Interviewer: The target is large ribosomal subunit protein eL31, from unclassified Euryarchaeota.

Its sequence is: MAEQEEERIMIVPLRAAWAASRTDRTPRAIKAIREHVKQHLKPDRIFIDDVLNEFLWKRGREHPPRRIRIKAIKFEDGSAVVSLPED

The starting antibody Fv is: VH: QVQLVQSGAEVKKPGASVKVSCKASGYTFTYELSNWVRQAPGQGLEWMGEIFLNNGETYYDEKFQGRVTMTRDTSISTAYMELSRLRSDDTAVYYCARSFLSRGPGAEYWGQGTTVTVSS VL: DIQMTQSPSFLSASVGDRVTITCRASQSIGSSLAWYQQKPEKAPKRLIYKASRLESGVPSRFSGSGSGTEFTLTISSLQPEDFATYYCQQNNTYPQTFGQGTKLEIK

Folding the sequences together gives this model.
Amino acid sequence: MAEQEEERIMIVPLRAAWAASRTDRTPRAIKAIREHVKQHLKPDRIFIDDVLNEFLWKRGREHPPRRIRIKAIKFEDGSAVVSLPED
Amino acid sequence: QVQLVQSGAEVKKPGASVKVSCKASGYTFTYELSNWVRQAPGQGLEWMGEIFLNNGETYYDEKFQGRVTMTRDTSISTAYMELSRLRSDDTAVYYCARSFLSRGPGAEYWGQGTTVTVSS
Amino acid sequence: DIQMTQSPSFLSASVGDRVTITCRASQSIGSSLAWYQQKPEKAPKRLIYKASRLESGVPSRFSGSGSGTEFTLTISSLQPEDFATYYCQQNNTYPQTFGQGTKLEIK
């Protein structure tokens, strides 16, 4: 209980993913999310929650969202977990 | 009370594979990693890799890349480590260990160890 | 890979002595370091996490300090049950790595 977790809600633009070839868009969107979290929270490692992953893939490889609102939590061990915000 | 119970000792010939199980009970943490660590006779601890139990994501030490596979079955709270193409220098005690993202670096709970002996 | 070097590799001391074991990282690991005690034929036990935080149930004679590249484990008054091998582990950077161990014998 003495350790504080850092939590941020971020909007990640995914425009760079939409500039890629159609079959690379969703993988590129995931990469953009990872890089954004790495830059802003500087975690030792990043885990993407299954719900967020399913959300990004629900429209296939070619139609990720153009931007996404995420929740990123950095934990006491230096890891970050990235998920969908609940509201 | 947290318990990690591993499968029993194994004797294998070179070239075979071994799969060690690690069943957890007694806790309700949200985000957890299963680490696998081995110790050859008279030697120190050697980290092999880990699996994020929530999503199955793995990271293996390069020394074991291509020979190790870590999996889990969340329905029975069990993690697995399989090591293939065994050699005599794979003889060691294999530990599973749990770390939790909210409880700091390092592994808080350890299994009892599984002795794997590789001999001709 | 981050190399973790412990010193000394072997230590002999008497009951009541103050004992210090050092762990050096080949590059900065912040405070992402744990100390373990391992007795013969037993699994390791975490004593200290995040360099200086004492695990619940570990006697207060154990303490840890350091950040960056140099870390110490101190036993302020050595007891007979402290005969064991001690390991540091970094988990700042993949692959996670252990020091080679320090075997503590009590005279």

Where is the site?

Designer: It spans strands carrying F47, F75 and V81, bordered by basic R34 and R45 and acidic E3, D44, D49, D50, E76 and D77. Unprefixed residues are the target's, while HC and LC mark the antibody's heavy and light chains, each numbered sequentially. All structures and binding outcomes here are computed, not measured.

Interviewer: The start is our incumbent, the best design so far. What does HC L101N with LC S32Y do?

Designer: It is predicted to impair binding greatly. HC L101, in CDR-H3, rests against F75, D77 and S79, while LC S32 only grazes D44. Polar asparagine probably suits F75 poorly, but the variant has no reliable pose to confirm that.

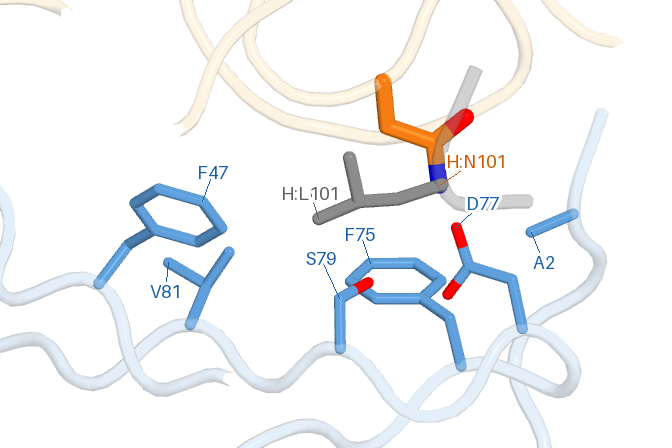
HC L101N near F47, F75 and V81, with the old side chain gray, the new orange and target residues blue. Each close-up shows one of several predicted models, with close polar atoms joined by dashes; the discussion ignores those that don't recur across predictions.

Interviewer: And LC N92F/Y94F?

Designer: This CDR-L3 pair is predicted to impair binding. LC N92 skims D44 and R45, and LC Y94 lies against R45. The new contacts are uncertain, but both edits remove polar groups beside charged residues.

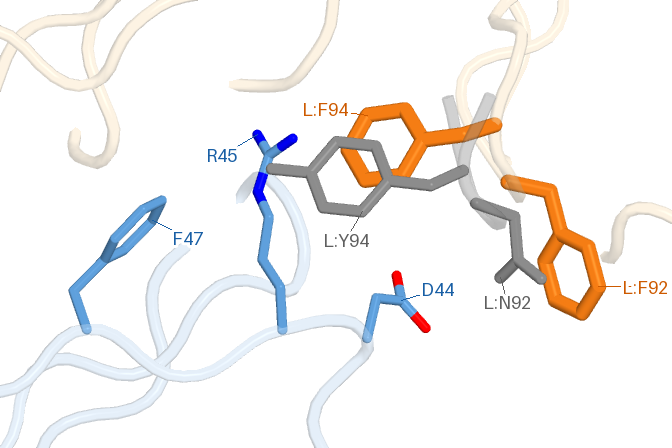
LC N92F/Y94F beside D44, R45 and F47.

Interviewer: HC E50S with LC K50L?

Designer: A large impairment is predicted. HC E50 hardly reaches R45, but LC K50, in CDR-L2, forms salt bridges with E3 and E76. Leucine cannot make those, which may contribute, though the variant's placement is unclear.

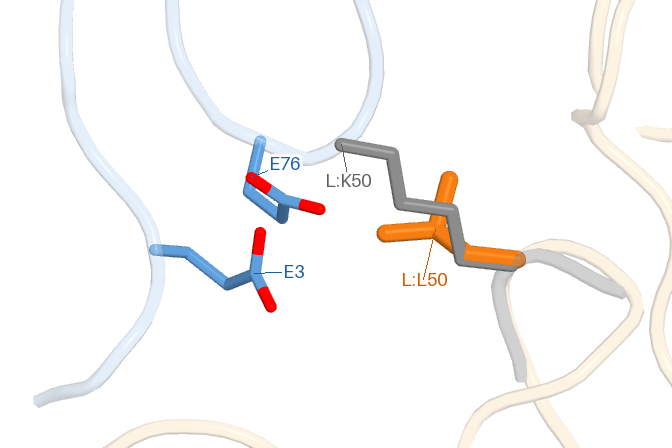
LC K50L overlaid on the incumbent's pose, near E3 and E76.

Interviewer: What about HC Y31F/E50Y?

Designer: Predicted binding is impaired. HC Y31, in CDR-H1, leans on F75 and V81. It loses its hydroxyl while a bulky ring replaces the acid near R45, and with no dependable pose, either could be responsible.

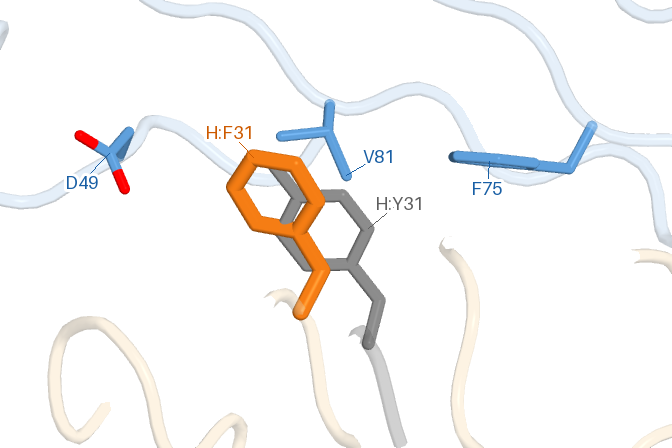
HC Y31F with D49, F75 and V81.

Interviewer: HC F52M/L101N?

Designer: That is predicted to impair binding severely, leaving the pose uncertain. HC F52, in CDR-H2, normally sits against F47. Both variants containing HC L101N fare badly, which casts suspicion on losing the leucine without isolating it.

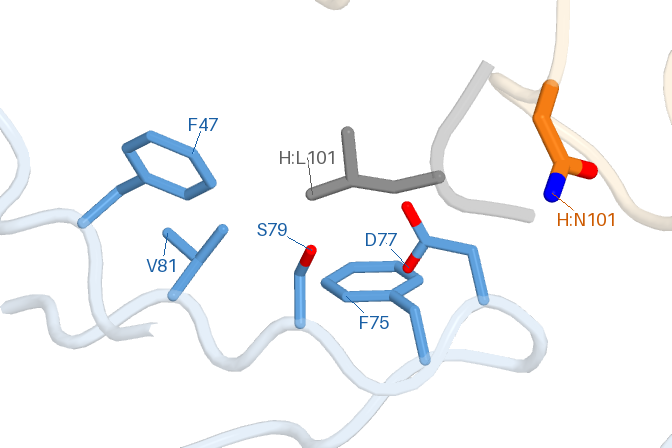
HC L101N overlaid on the incumbent's pose, among F47, F75 and V81.

Interviewer: How does HC N54R/N55Y fare?

Designer: It is predicted to impair binding. In CDR-H2, HC N54 brushes D50 and HC N55 hydrogen-bonds to the I48 backbone. Larger side chains may crowd this edge, although their positions are unresolved.

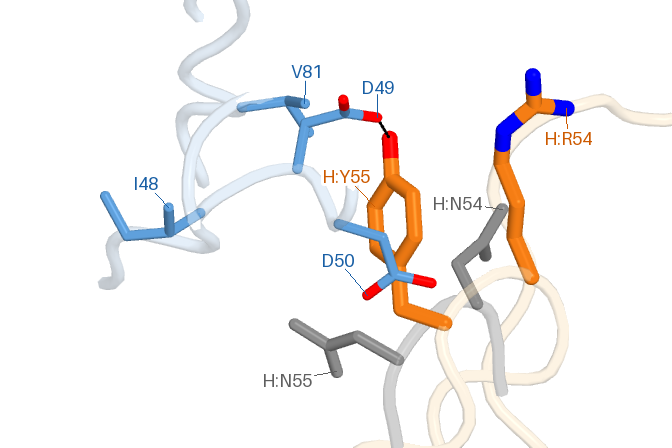
HC N54R/N55Y near I48, D49 and D50.

Interviewer: HC P105G alone?

Designer: This edit is predicted to improve binding, and the variant becomes the incumbent. The CDR-H3 proline presses on D77, whereas glycine scarcely meets it. HC Y31 gains a hydrogen bond to D49 and HC E50 a salt bridge with R45, while HC L101 loses its backbone bonds to E76 and D77. Glycine's flexibility plausibly lets the interface resettle.

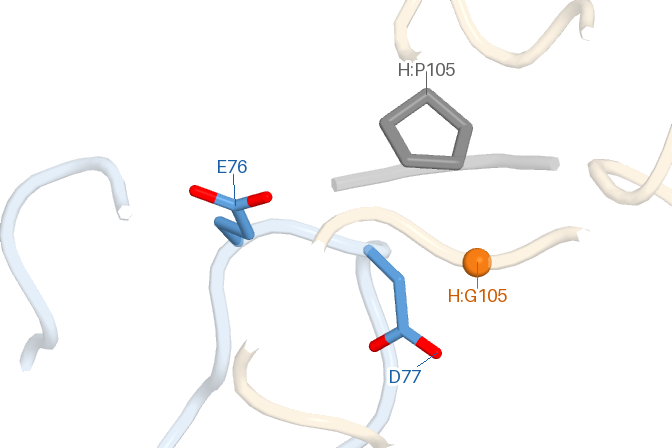
HC P105G beside E76 and D77.

Interviewer: From there, HC Y31L/R103Y?

Designer: Predicted binding is sharply impaired, with no trustworthy pose. Leucine cannot reproduce the tyrosine's hydrogen bond to D49, and replacing HC R103 removes a positive charge near E76. Both losses could matter.

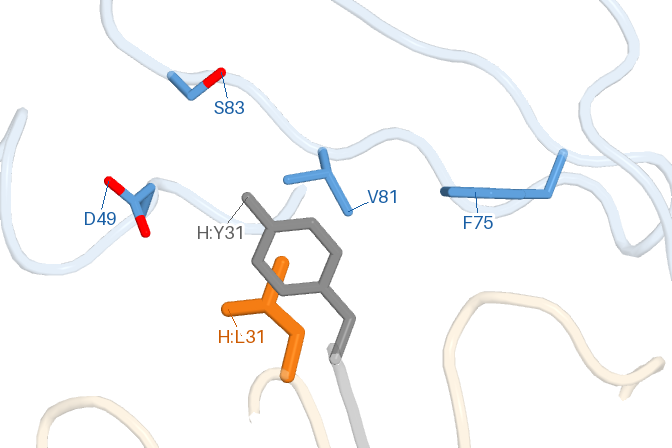
HC Y31L with D49, F75 and V81.

Interviewer: HC N55E/R103D?

Designer: The pair is predicted to impair binding greatly. HC N55 lies against D50, and HC R103 just reaches E76. I suspect repulsion between acids, but the new geometry is unknown.

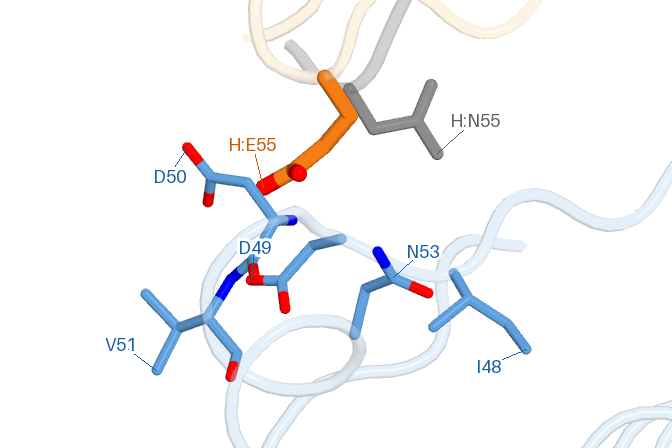
HC N55E overlaid on the incumbent's pose, near I48, D49 and D50.

Interviewer: And HC E50Q/G104H?

Designer: A large impairment is predicted here too. Glutamine gives up the salt bridge to R45, and histidine adds bulk where glycine passes E76 and D77. No settled pose distinguishes these explanations.

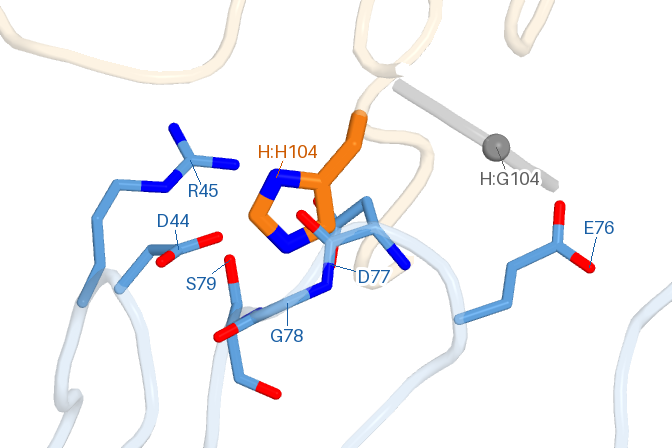
HC G104H overlaid on the incumbent's pose, near R45, E76 and D77.

Interviewer: HC F52A with LC Q96D?

Designer: Together they are predicted to impair binding severely. Alanine removes the ring that meets F47, while LC Q96 only skirts R45. Lost hydrophobic packing seems likely, though the complex cannot be placed reliably.

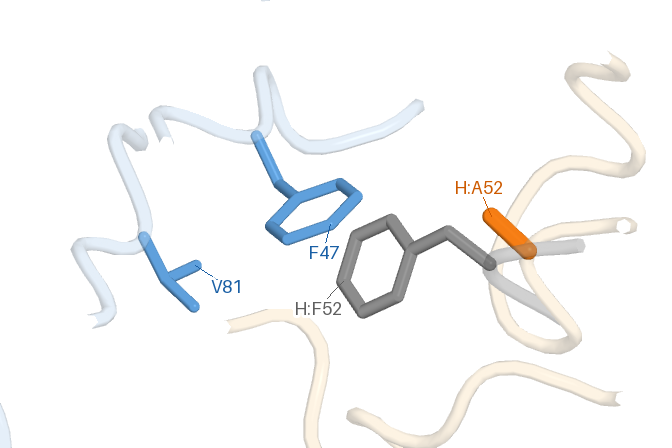
HC F52A beside F47 and V81.

Interviewer: What happens with HC L33E/N55S?

Designer: Modelled binding is heavily impaired, and the pose is doubtful. HC L33, in CDR-H1, contacts F47, an unfavorable neighbor for a carboxylate. Serine may also lose the bond to I48, so the cause isn't isolated.

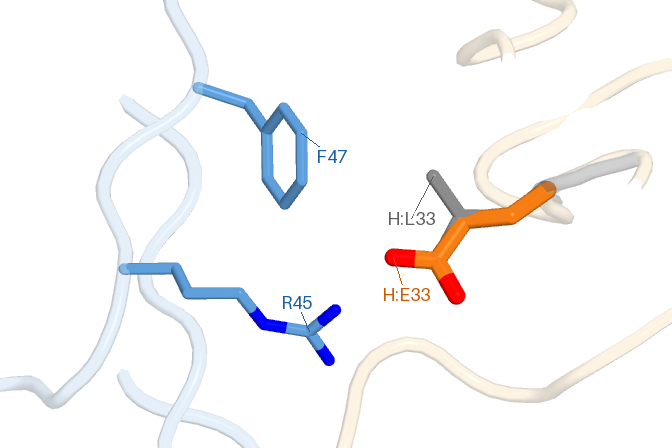
HC L33E overlaid on the incumbent's pose, near R45 and F47.

Interviewer: HC Y31F/N55I?

Designer: It is predicted to impair binding greatly. Neither new side chain can hydrogen-bond as the old ones do, to D49 and the I48 backbone respectively. That explanation rests on chemistry, since no clear pose emerges.

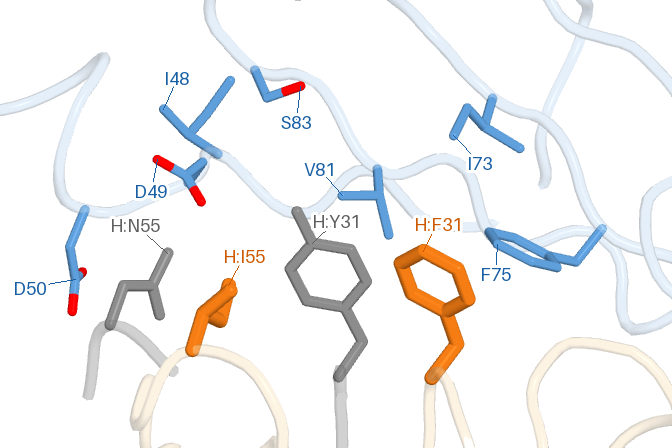
HC Y31F/N55I among I48, D49, D50 and F75.

Interviewer: HC F52Y/N55D?

Designer: The prediction is much impaired binding, with an uncertain arrangement. A hydroxyl joins the ring beside F47, and an acid arrives beside D50. Either might be poorly accommodated.

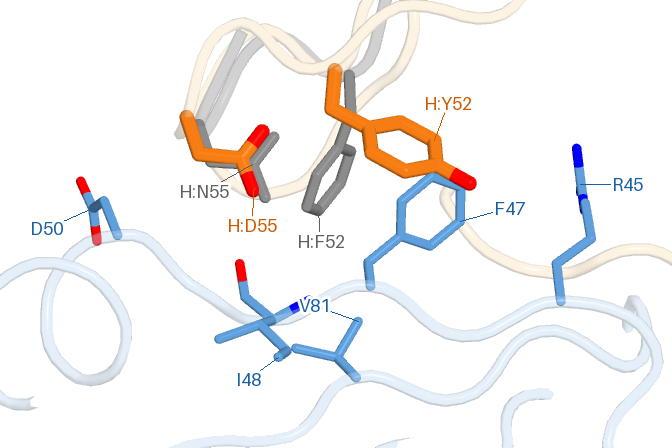
HC F52Y/N55D overlaid on the incumbent's pose, near F47, I48 and D50.

Interviewer: What about LC S32T/K50E?

Designer: It is predicted to impair binding. Threonine in CDR-L1 makes fuller contact with D77, but the lysine's hydrogen bond to the E76 backbone disappears, and glutamate sits against D77. Like charges probably outweigh the added packing.

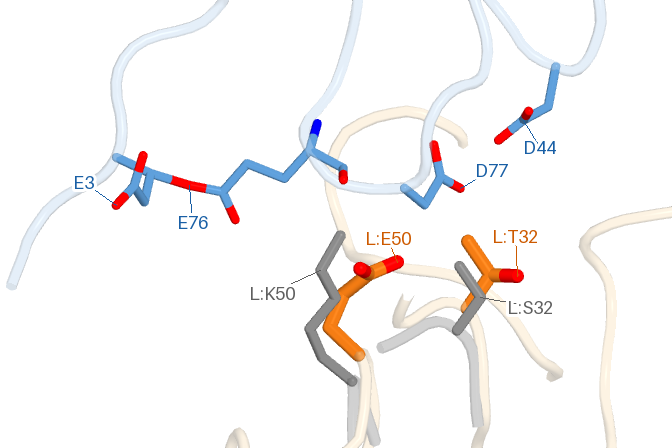
LC S32T/K50E with D44, E76 and D77.

Interviewer: HC G104S with LC N92S?

Designer: Predicted binding is essentially unchanged, so the incumbent stays. Both positions touch the target only lightly, before and after. Elsewhere, LC K50 trades its bond to E76 for a salt bridge with D44, and such shifts may cancel out.

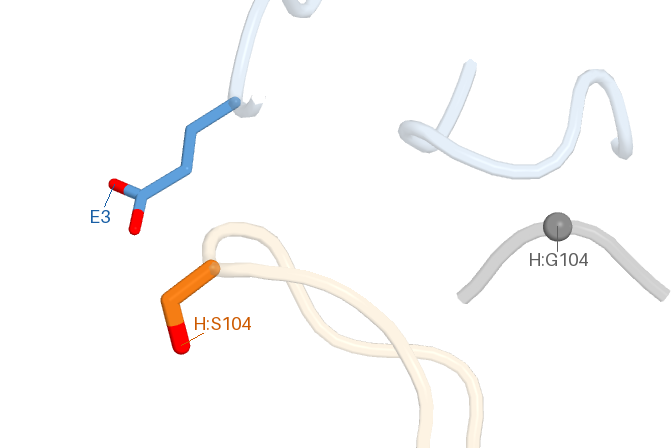
HC G104S near E3, with the incumbent overlaid on the variant's pose.

Interviewer: HC F29Y with LC N92K?

Designer: This variant is predicted to improve binding, and both edits carry forward. Lysine turns a glancing contact with D44 into packing and a salt bridge, and its backbone bonds to R45, although HC E50 loses its bridge there. HC position 29 has no stable target contact either way. The lysine is the likelier contributor, but it isn't tested alone.

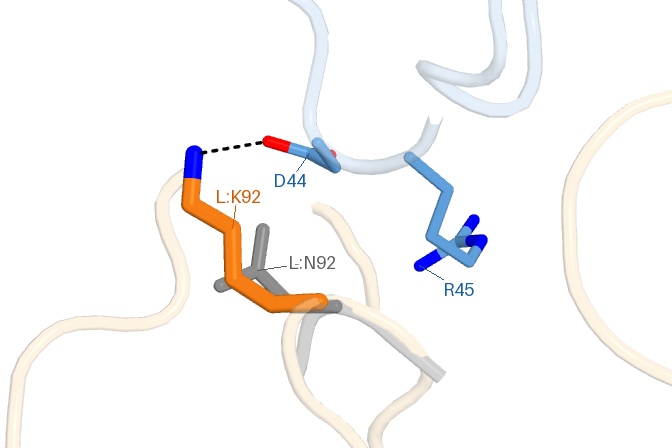
LC N92K beside D44 and R45.

Interviewer: And HC N55S/S102G?

Designer: An improvement in binding is predicted, making this the incumbent. Serine at HC 55 gives up the bond to I48. Glycine at HC 102 exchanges contact with F75 for backbone hydrogen bonds to E3 and D77, and the bridge from HC E50 to R45 returns. A more pliable CDR-H3 may explain it, since HC N55S also appears in a much poorer variant.

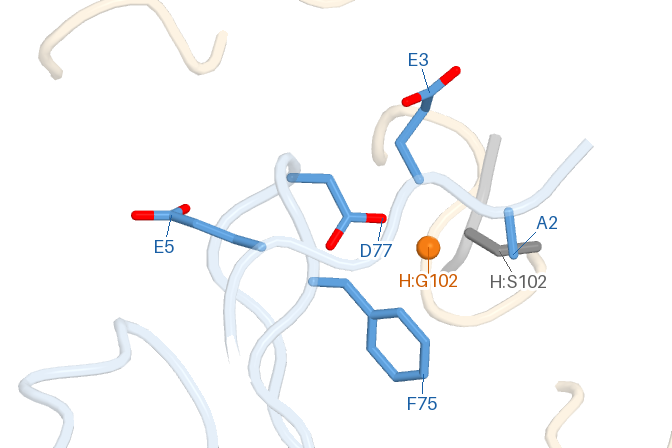
HC S102G near E3, F75 and D77.

Interviewer: Which design is best overall?

Designer: The one carrying HC F29Y/N55S/S102G/P105G and LC N92K. It is predicted to bind far better than the start, with a confidently modelled interface.

Its sequence is: VH: QVQLVQSGAEVKKPGASVKVSCKASGYTYTYELSNWVRQAPGQGLEWMGEIFLNSGETYYDEKFQGRVTMTRDTSISTAYMELSRLRSDDTAVYYCARSFLGRGGGAEYWGQGTTVTVSS VL: DIQMTQSPSFLSASVGDRVTITCRASQSIGSSLAWYQQKPEKAPKRLIYKASRLESGVPSRFSGSGSGTEFTLTISSLQPEDFATYYCQQNKTYPQTFGQGTKLEIK

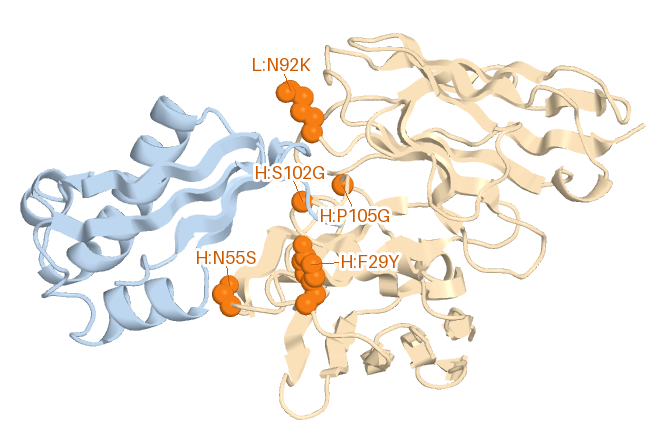
The final complex, with the target pale blue, the binder pale orange and side chains changed from the start as orange spheres.

Interviewer: So what does this target want?

Designer: The predictions favor a hydrophobic center, with HC L33, HC F52 and HC L101 around F47, the last also reaching F75 and V81. Beside it, they favor hydrogen-bonding side chains: HC Y31 for D49 and HC N54 for D50. The rim takes complementary charges, with HC E50 facing R45, HC E57 facing R34, LC K92 facing D44, and LC K50 and LC R53 near E76. Glycines at HC 102, 104 and 105 offer their backbone to D77.

They disfavor polar or smaller replacements in the center, acids beside the target's acids, and bulky side chains at HC 55. Most of that comes from paired edits, and only HC P105G shows its predicted benefit alone.